# Pairing a minibinder with the strand and helices of a CopG family protein

An arginine sits partway along the target's only strand, flanked by a valine and a leucine. Its long, charged side chain marks a site where exposed backbone lies beside hydrophobic helix surfaces. The target is a ribbon-helix-helix protein of the CopG family, and the sequence shown may be just one domain of it.

Target sequence: METEKITVRLPIHQIQAIDTFISLGEFASRSEAIRRAIAMLLDDLTEKMYEKMDAMRRLQELQAMAHELEKLRKK

Starting minibinder, 70 residues: PNLSSLSPREQYLFSIALSIAAQLVRRALNGEEEADDDDDDDNTVRVPKELAKRLTFTALPFLFFNSFFA

The predicted pose of the binder on its target:
């Protein structure tokens, strides 16, 4: 009973950086460092997705306003 | 990109996560990866599959956006 894991290859200098952080006490293990790194990227990507969705929503609002102005022009 | 606004430690973590995300997305798109190989050489790390799935699904749209007009 544990979570499944997959193997990923990293450049040796990234692995060496993780080991350095462990020796400095920043992380208890490589697994912790990896989880934290993924969580950080996930947070960043999620924030960027919201920014794009918000931009699309604003564009749709501008298009709706232009459509209403078009109706007024026809009258 | 926002990498320059991160501390050096955070930049290392971010680059590691990007390397993982790139590999996972490539595997998902191509399906030719032998990911079940459990060779623990010095250049590999183990990633929880649940986190790997989240990362793959989240990163896919950004890879599309970066090259959707390329």
């Amino acid at each position: 009973m544990e979570t499944e894991k997959i193997t990923v290859r990293l450049p040796i200098h990234q692995i060496q950086a993780i080991d350095t952080f462990i020796s400095l006490g920043e992380f208890a293990s490589r697994s912790e460092a990896i989880r934290r790194a993924i969580a950080m990227l996930l947070d960043d990507l999620t924030e960027k997705m919201y920014e794009k969705m918000d931009a699309m929503r604003r564009l749709q609002e501008l298009q709706a306003m232009a459509h209403e102005l078009e109706k007024l022009r026809k009258k | 990109p926002n990498l320059s606004s991160l501390s050096p430690r955070e930049q290392y973590l971010f680059s590691i996560a990007l390397s993982i995300a790139a590999q996972l997305v490539r595997r998902a798109l191509n399906g030719e990866e032998e990911a079940d190989d459990d060779d623990d050489d010095d250049n590999t790390v183990r990633v929880p599959k649940e986190l790997a799935k989240r990362l793959t699904f989240t990163a896919l749209p950004f890879l599309f956006f970066n090259s959707f007009f390329a």

All structures and binding outcomes here came from calculation, and none was measured. In the starting model, the binder's strand paired with the target strand around R9, while its two helices lay against the target's hydrophobic surfaces. Each variant was compared with the baseline, the best design up to that point. Edited positions always belong to the binder, and the residues they touch belong to the target.

## The helix faces and the strand beside them

The first variant combined L to F at position 13, I to M at 16 and D to T at 38. Binder L13 had rested on target F27, A37 and M40, binder I16 on L10, Q14 and I18, and binder D38 had no lasting partner. Predicted affinity fell. The phenylalanine exchanged M40 for F21 while the methionine kept the same neighbors, so the ring may have fitted less well, though the edits were not separated.

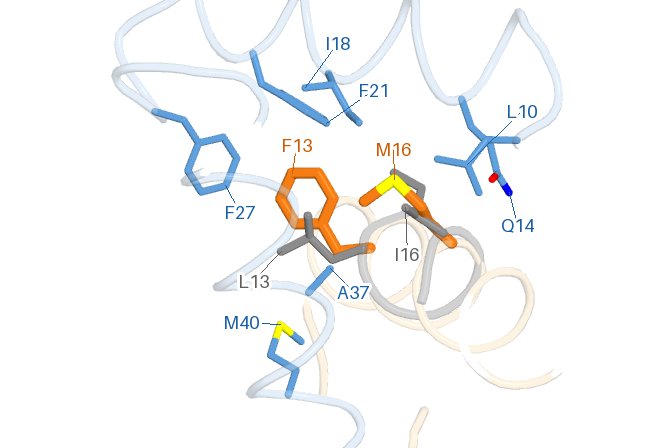
L to F at position 13 and I to M at 16 near target L10, I18, F27 and M40, with old side chains gray, new ones orange and target residues blue. Each close-up shows one of several predicted models, with close polar atoms joined by dashes; the discussion ignores those that don't recur across predictions.

Next came F to V at position 14, R to L at 46 and F to D at 65. The old residues had touched target L41 and D44, K5 and T7, and, faintly, K52, respectively. Computed binding hardly moved, and the baseline stayed. The valine shifted to M40 and the leucine still covered K5 and T7, suggesting that this contact needed no positive charge.

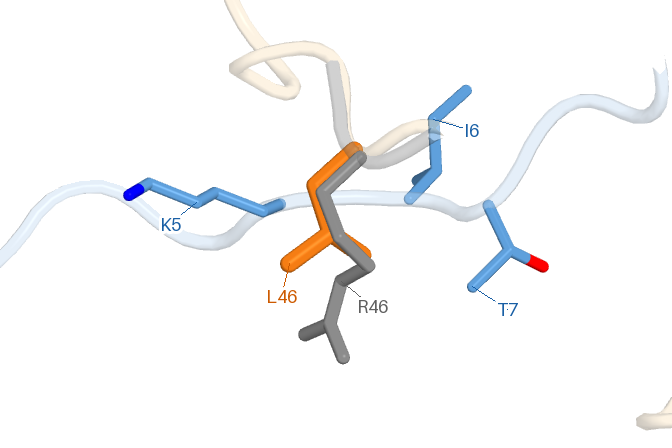
R to L at position 46 beside target K5, I6 and T7.

Another variant carried R to N at position 27, A to L at 52 and F to Y at 65. Binder R27 had hydrogen-bonded to the backbone of target T7, the alanine had met I6, and the phenylalanine had grazed K52. The calculation strongly disfavored it and gave no reliable placement. Lost reach at 27 or crowding at 52 are possible causes.

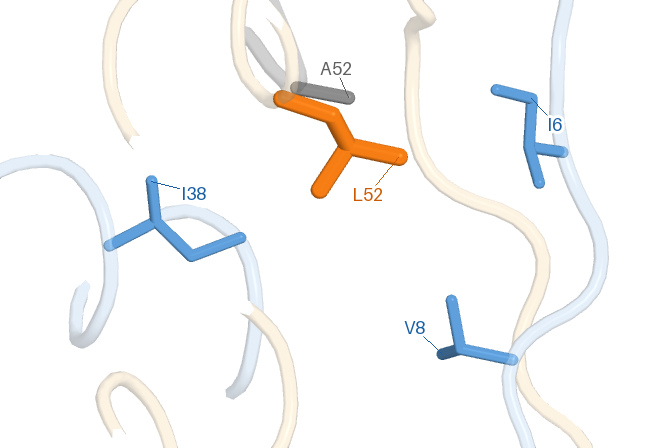
A to L at position 52 near target I6, V8 and I38.

E to D at position 10 was paired with F to R at 64. The glutamate had leaned on target M40, and the phenylalanine had no regular contact. Predicted affinity rose, and both edits entered the baseline. The aspartate still met M40 and the arginine found no partner, so the contacts did not explain the gain.

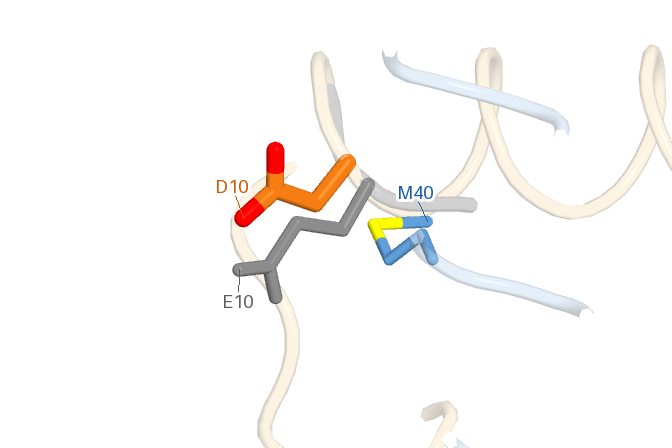
E to D at position 10 beside target M40.

## The hydrophobic surface beneath the strand

Y to L at position 12 came with V to I at 45. The tyrosine had covered target A17 and F21, while the valine had paired with the V8 backbone and touched L10, I15 and I34. This was about as good a predicted binder as the baseline, which was retained. The leucine added Q14 and I18, and the isoleucine added packing against V8, but these conservative gains apparently mattered little.

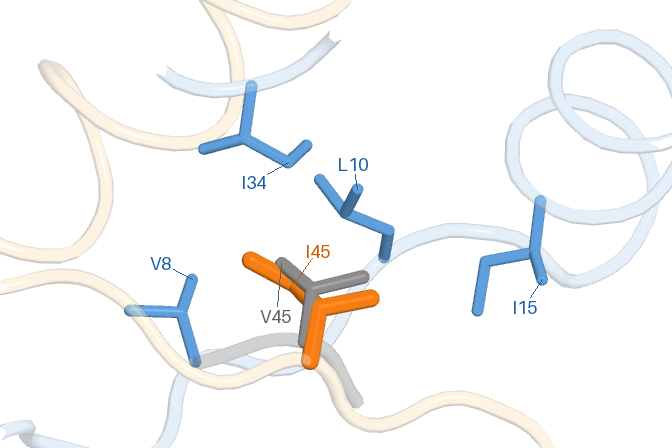
V to I at position 45 among target V8, L10, I15 and I34.

The following variant made P to M at position 1, F to Y at 14, S to T at 19 and V to I at 47. The proline had no stable contact, the phenylalanine lay on target L41 and D44, the serine hydrogen-bonded to Q14, and the valine paired with I6 and touched V8. Computed binding went up, and all four edits were carried forward. The tyrosine and the methionine's backbone both hydrogen-bonded to D44, the threonine added L10, and the isoleucine reached I34 and I38. Fuller packing and new polar partners probably shared the credit.

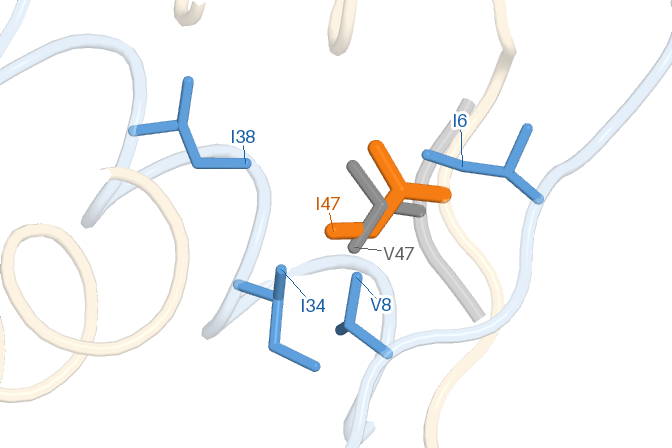
V to I at position 47 with target I6, V8, I34 and I38.

A to S at position 35 and F to M at 65 changed loop residues with no persistent target contact. Predicted affinity stayed level and neither was kept. The serine only brushed T7 and the methionine remained free, as might be expected at the margins.

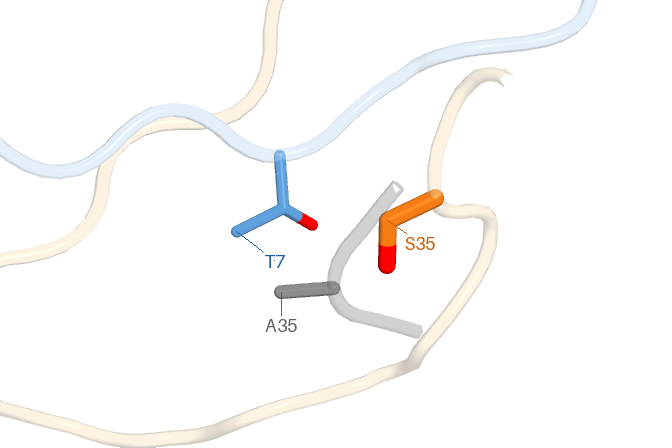
A to S at position 35 near target T7, with the old binder overlaid on the new pose.

A to H at position 17, N to A at 43 and L to F at 51 were tried together. Binder A17 had sat against target A37 and L41, the asparagine had hydrogen-bonded to R9 and paired with L10, and the leucine had touched I38. Computed binding dropped sharply, with no dependable model of the complex. Rings at 17 and 51 may have been too bulky, but the cause could not be isolated.

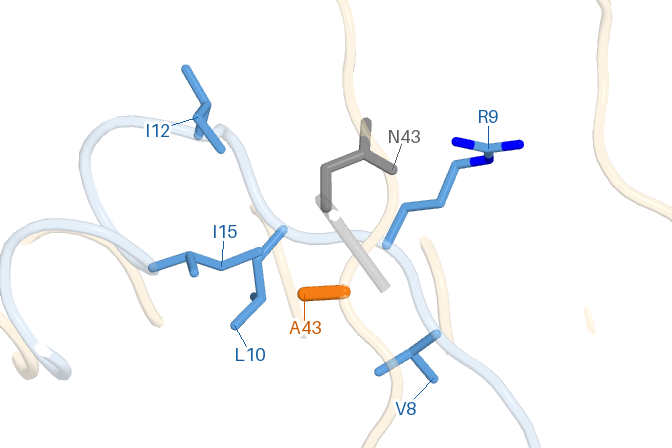
N to A at position 43 near target V8, R9, L10 and I12, with the variant overlaid on the earlier pose.

I to K at position 16 accompanied P to I at 48. The isoleucine had nestled among target L10, Q14 and I18, and the proline had skimmed E4 and K5. The result was a far poorer predicted binder whose position was uncertain. Burying a charge among hydrophobic groups is costly, which makes the lysine a plausible suspect.

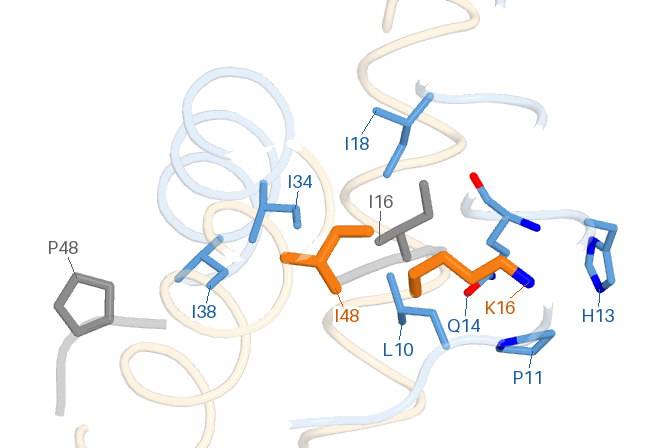
I to K at position 16 and P to I at 48 with target L10, Q14, I18 and I34, the variant overlaid on the earlier pose.

Then came L to A at position 13, S to N at 15 and L to I at 55. Binder L13 had spanned target F27, A37 and M40, the serine had grazed Q14, and binder L55 had covered I38, L41 and L42. The calculation disfavored this variant. The alanine retained only A37 and the isoleucine only I38, so thinner packing was the likely cost.

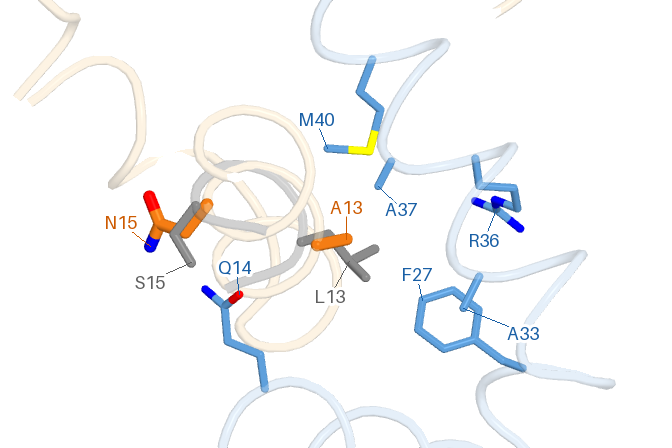
L to A at position 13 and S to N at 15 near target Q14, F27, A37 and M40.

## The paired strands

Y to N at position 12, S to Y at 15 and N to L at 43 formed the next variant. The old tyrosine had hydrogen-bonded to target H13 and touched Q14 and A17, the serine had skimmed Q14, and the old asparagine had bonded to R9 and the L10 backbone. It was a better predicted binder and became the baseline.

The new residues at 12 and 15 made only glancing contacts, but the binder's strand slid by two residues. Binder L43 now paired with target V8 and packed against L10, R30 and I34, while binder D41 took over pairing with L10 and binder D39 bonded to the I12 backbone. A two-residue slide keeps side chains facing the same side of a sheet, so it plausibly let the leucine tuck inward while extending the pairing.

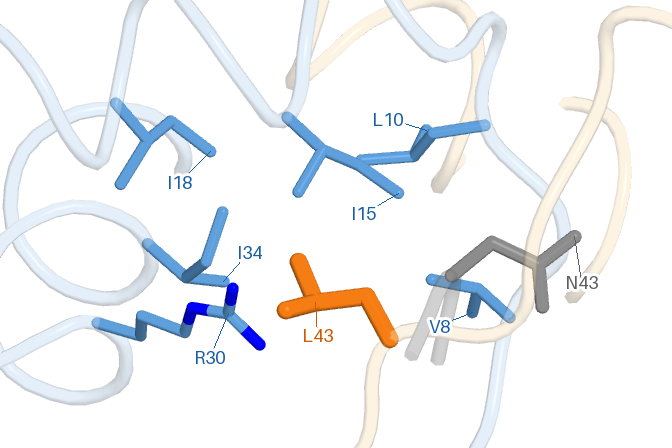
N to L at position 43 with target V8, L10, R30 and I34, the old binder overlaid on the new pose.

Q to I at position 23, D to Y at 41 and V to D at 45 followed. The glutamine had touched target V8 and R9 and bonded to the R9 backbone, the aspartate had paired with L10, and the valine had paired with I6 amid R30, S31 and I34. Predicted affinity fell steeply. All three positions lost those hydrogen bonds, although the tyrosine lay on R9, L10 and P11. The new aspartate made little contact, probably because its charge suited a hydrophobic seat poorly.

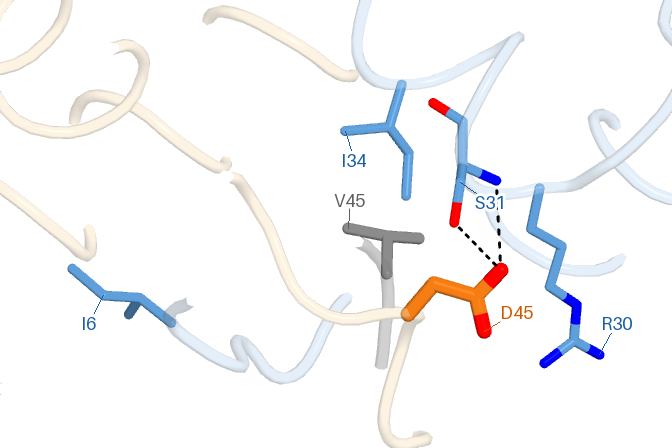
V to D at position 45 beside target I6, R30, S31 and I34.

## The target's long helix and neighboring contacts

D to E at position 38 was combined with R to E at 54, whose old side chains had grazed target I12 and lain on L42, respectively. The calculation showed no real preference, leaving the baseline in place. Binder E54 still touched L42, suggesting that the side chain's carbon stem mattered more than its charge.

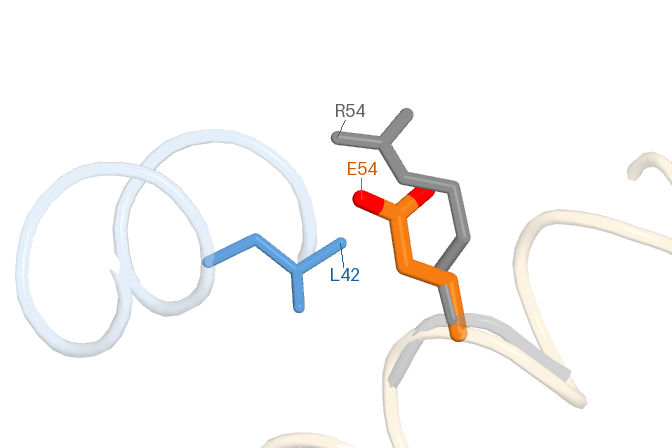
R to E at position 54 beside target L42.

L to Q at position 18 was also tested with D to E at 38. The leucine had rested on target L41 and the aspartate had brushed I12. Computed binding was essentially unchanged, so neither was adopted. Glutamine kept the L41 contact, apparently being long enough to stand in.

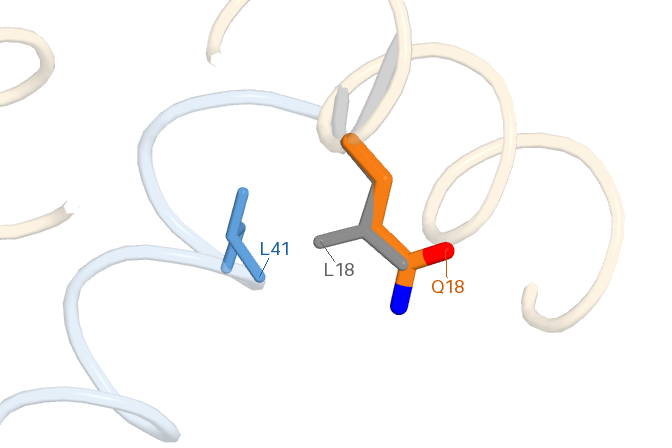
L to Q at position 18 beside target L41.

L to D at position 18 then joined Q to M at 23, replacing residues that had touched target L41 and the V8 and R9 stretch, respectively. Computed binding went down. The short aspartate scarcely reached L41, and methionine, like isoleucine earlier, could not supply the hydrogen bond to the R9 backbone. Either loss could have contributed.

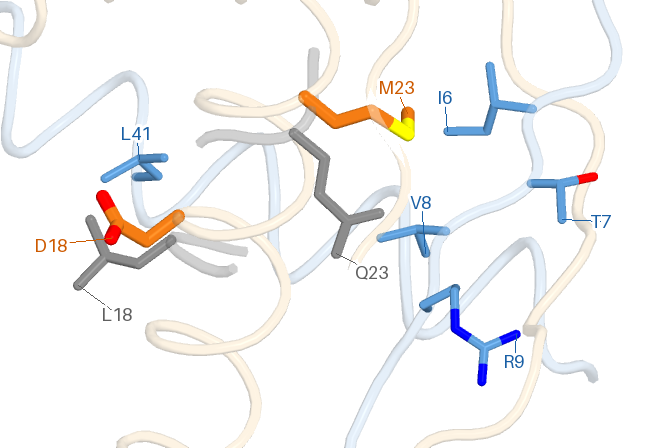
Q to M at position 23 and L to D at 18 with target V8, R9 and L41.

D to E at position 38 returned with P to L at 61 and F to M at 65. Of the old residues, only the aspartate had even brushed the target, at I12. Predicted affinity held steady and the baseline stood. The leucine reached M49 and the methionine K52, but binder F68 left K52, perhaps making this an even trade.

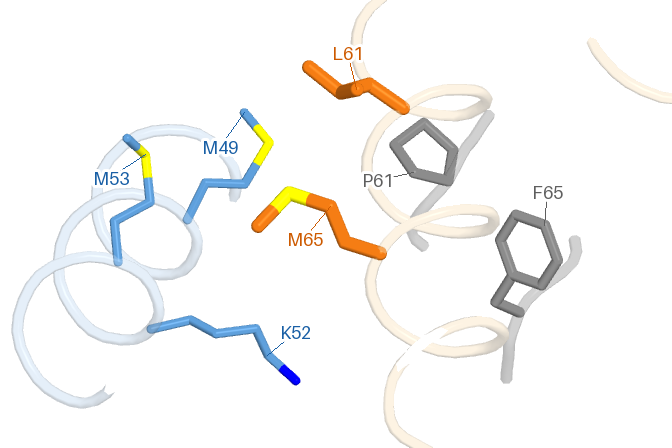
F to M at position 65 and P to L at 61 near target M49, K52 and M53, with the old binder overlaid on the new pose.

L to F at position 6, L to R at 13 and D to T at 38 came next. Binder L6 had skimmed target M40, binder L13 had covered F27, A37 and M40, and the aspartate had grazed I12. This variant was heavily disfavored by the calculation. The phenylalanine settled on M40, and the arginine kept the old packing and formed a salt bridge with E26, but it also approached positive R36. Repulsion and partial burial of the charge may have outweighed that bridge.

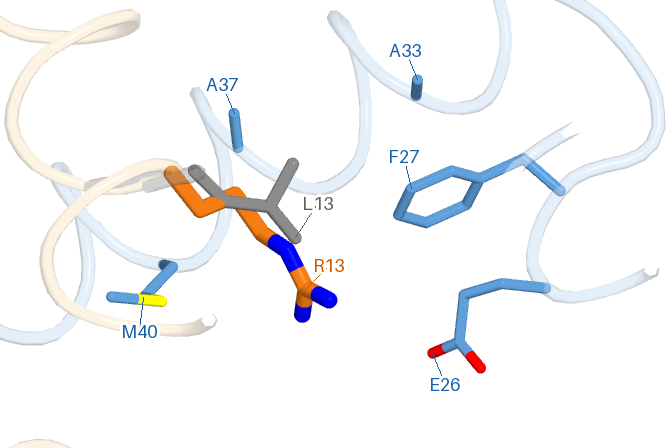
L to R at position 13 among target E26, F27, A37 and M40.

## The strand and its flanks

D to S at position 36 was tried with V to I at 45. The aspartate had formed a salt bridge with target R9, and the valine had paired with I6 and touched R30, S31 and I34. Computed binding remained comparable, and the edits were not kept. Isoleucine preserved the valine's contacts, while the loop's lost salt bridge seemed dispensable, perhaps because other binder aspartates lay near R9.

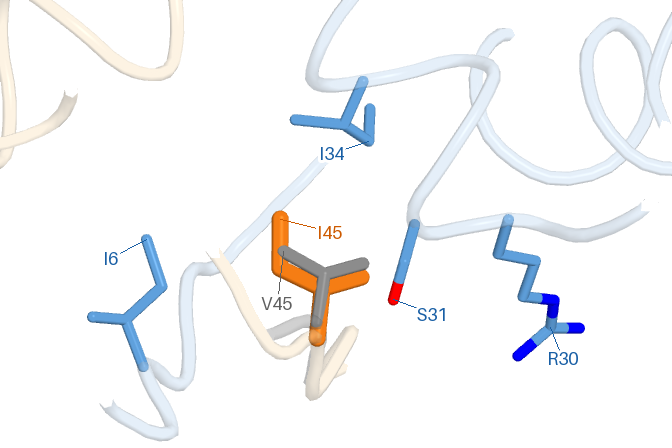
V to I at position 45 with target I6, R30, S31 and I34.

Another variant combined M to P at position 1, L to N at 43, K to V at 49 and T to S at 58. The methionine had bonded to target D44, and the leucine had paired with V8 and touched L10, R30 and I34. The lysine had made backbone and salt-bridge contacts with E2, and the threonine had met L42 and L45. Predicted affinity declined. The strand slid back, with binder N43 pairing with L10 and binder V49 with E4, while the D44 bond and the threonine's L42 contact disappeared. This supported a role for leucine in setting the register, without isolating it.

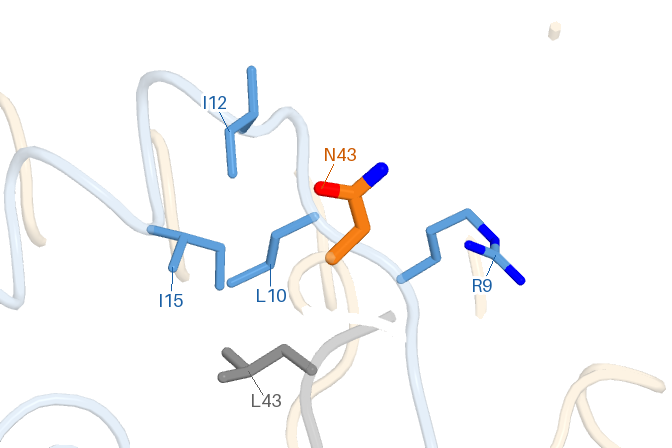
L to N at position 43 near target R9, L10, I12 and I15, with the old binder overlaid on the new pose.

## The whole interface

The best design was the baseline established by the variant with N to L at position 43. It was a far better predicted binder than the start, with a confidently modelled interface.

Final sequence: MNLSSLSPRDQNLYYIALTIAAQLVRRALNGEEEADDDDDDDLTVRIPKELAKRLTFTALPFLRFNSFFA

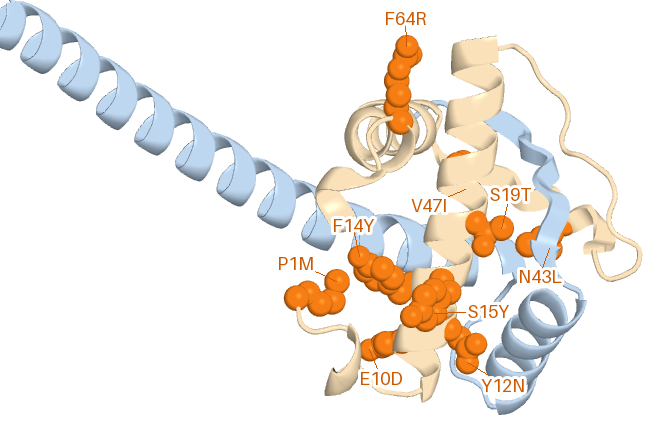
The final complex, with the target pale blue, the binder pale orange and side chains that differ from the start as orange spheres.

The predictions favored extended backbone pairing along the target strand from E2 to I12, with hydrophobic binder side chains at 43, 45 and 47 facing target I6, L10, I34 and their neighbors. Binder Q23 and R27 supplied hydrogen bonds to that strand's backbone, acidic residues flanked target R9, and binder K49 met target E2.

On the helices, the predictions favored leucine at binder position 13 against target F27, A37 and M40, a hydrophobic residue at 16, a small one at 17, and leucines at 51 and 55 over target I38. Binder M1 and Y14 offered hydrogen bonds to target D44. Variants that put charge at 13, 16 or 45, added rings at 17 and 51, or removed the amide at 23 were disfavored, though always alongside other edits. The calculation was more tolerant at binder positions 35, 36, 38 and 54, where the tested edits left predicted affinity about the same.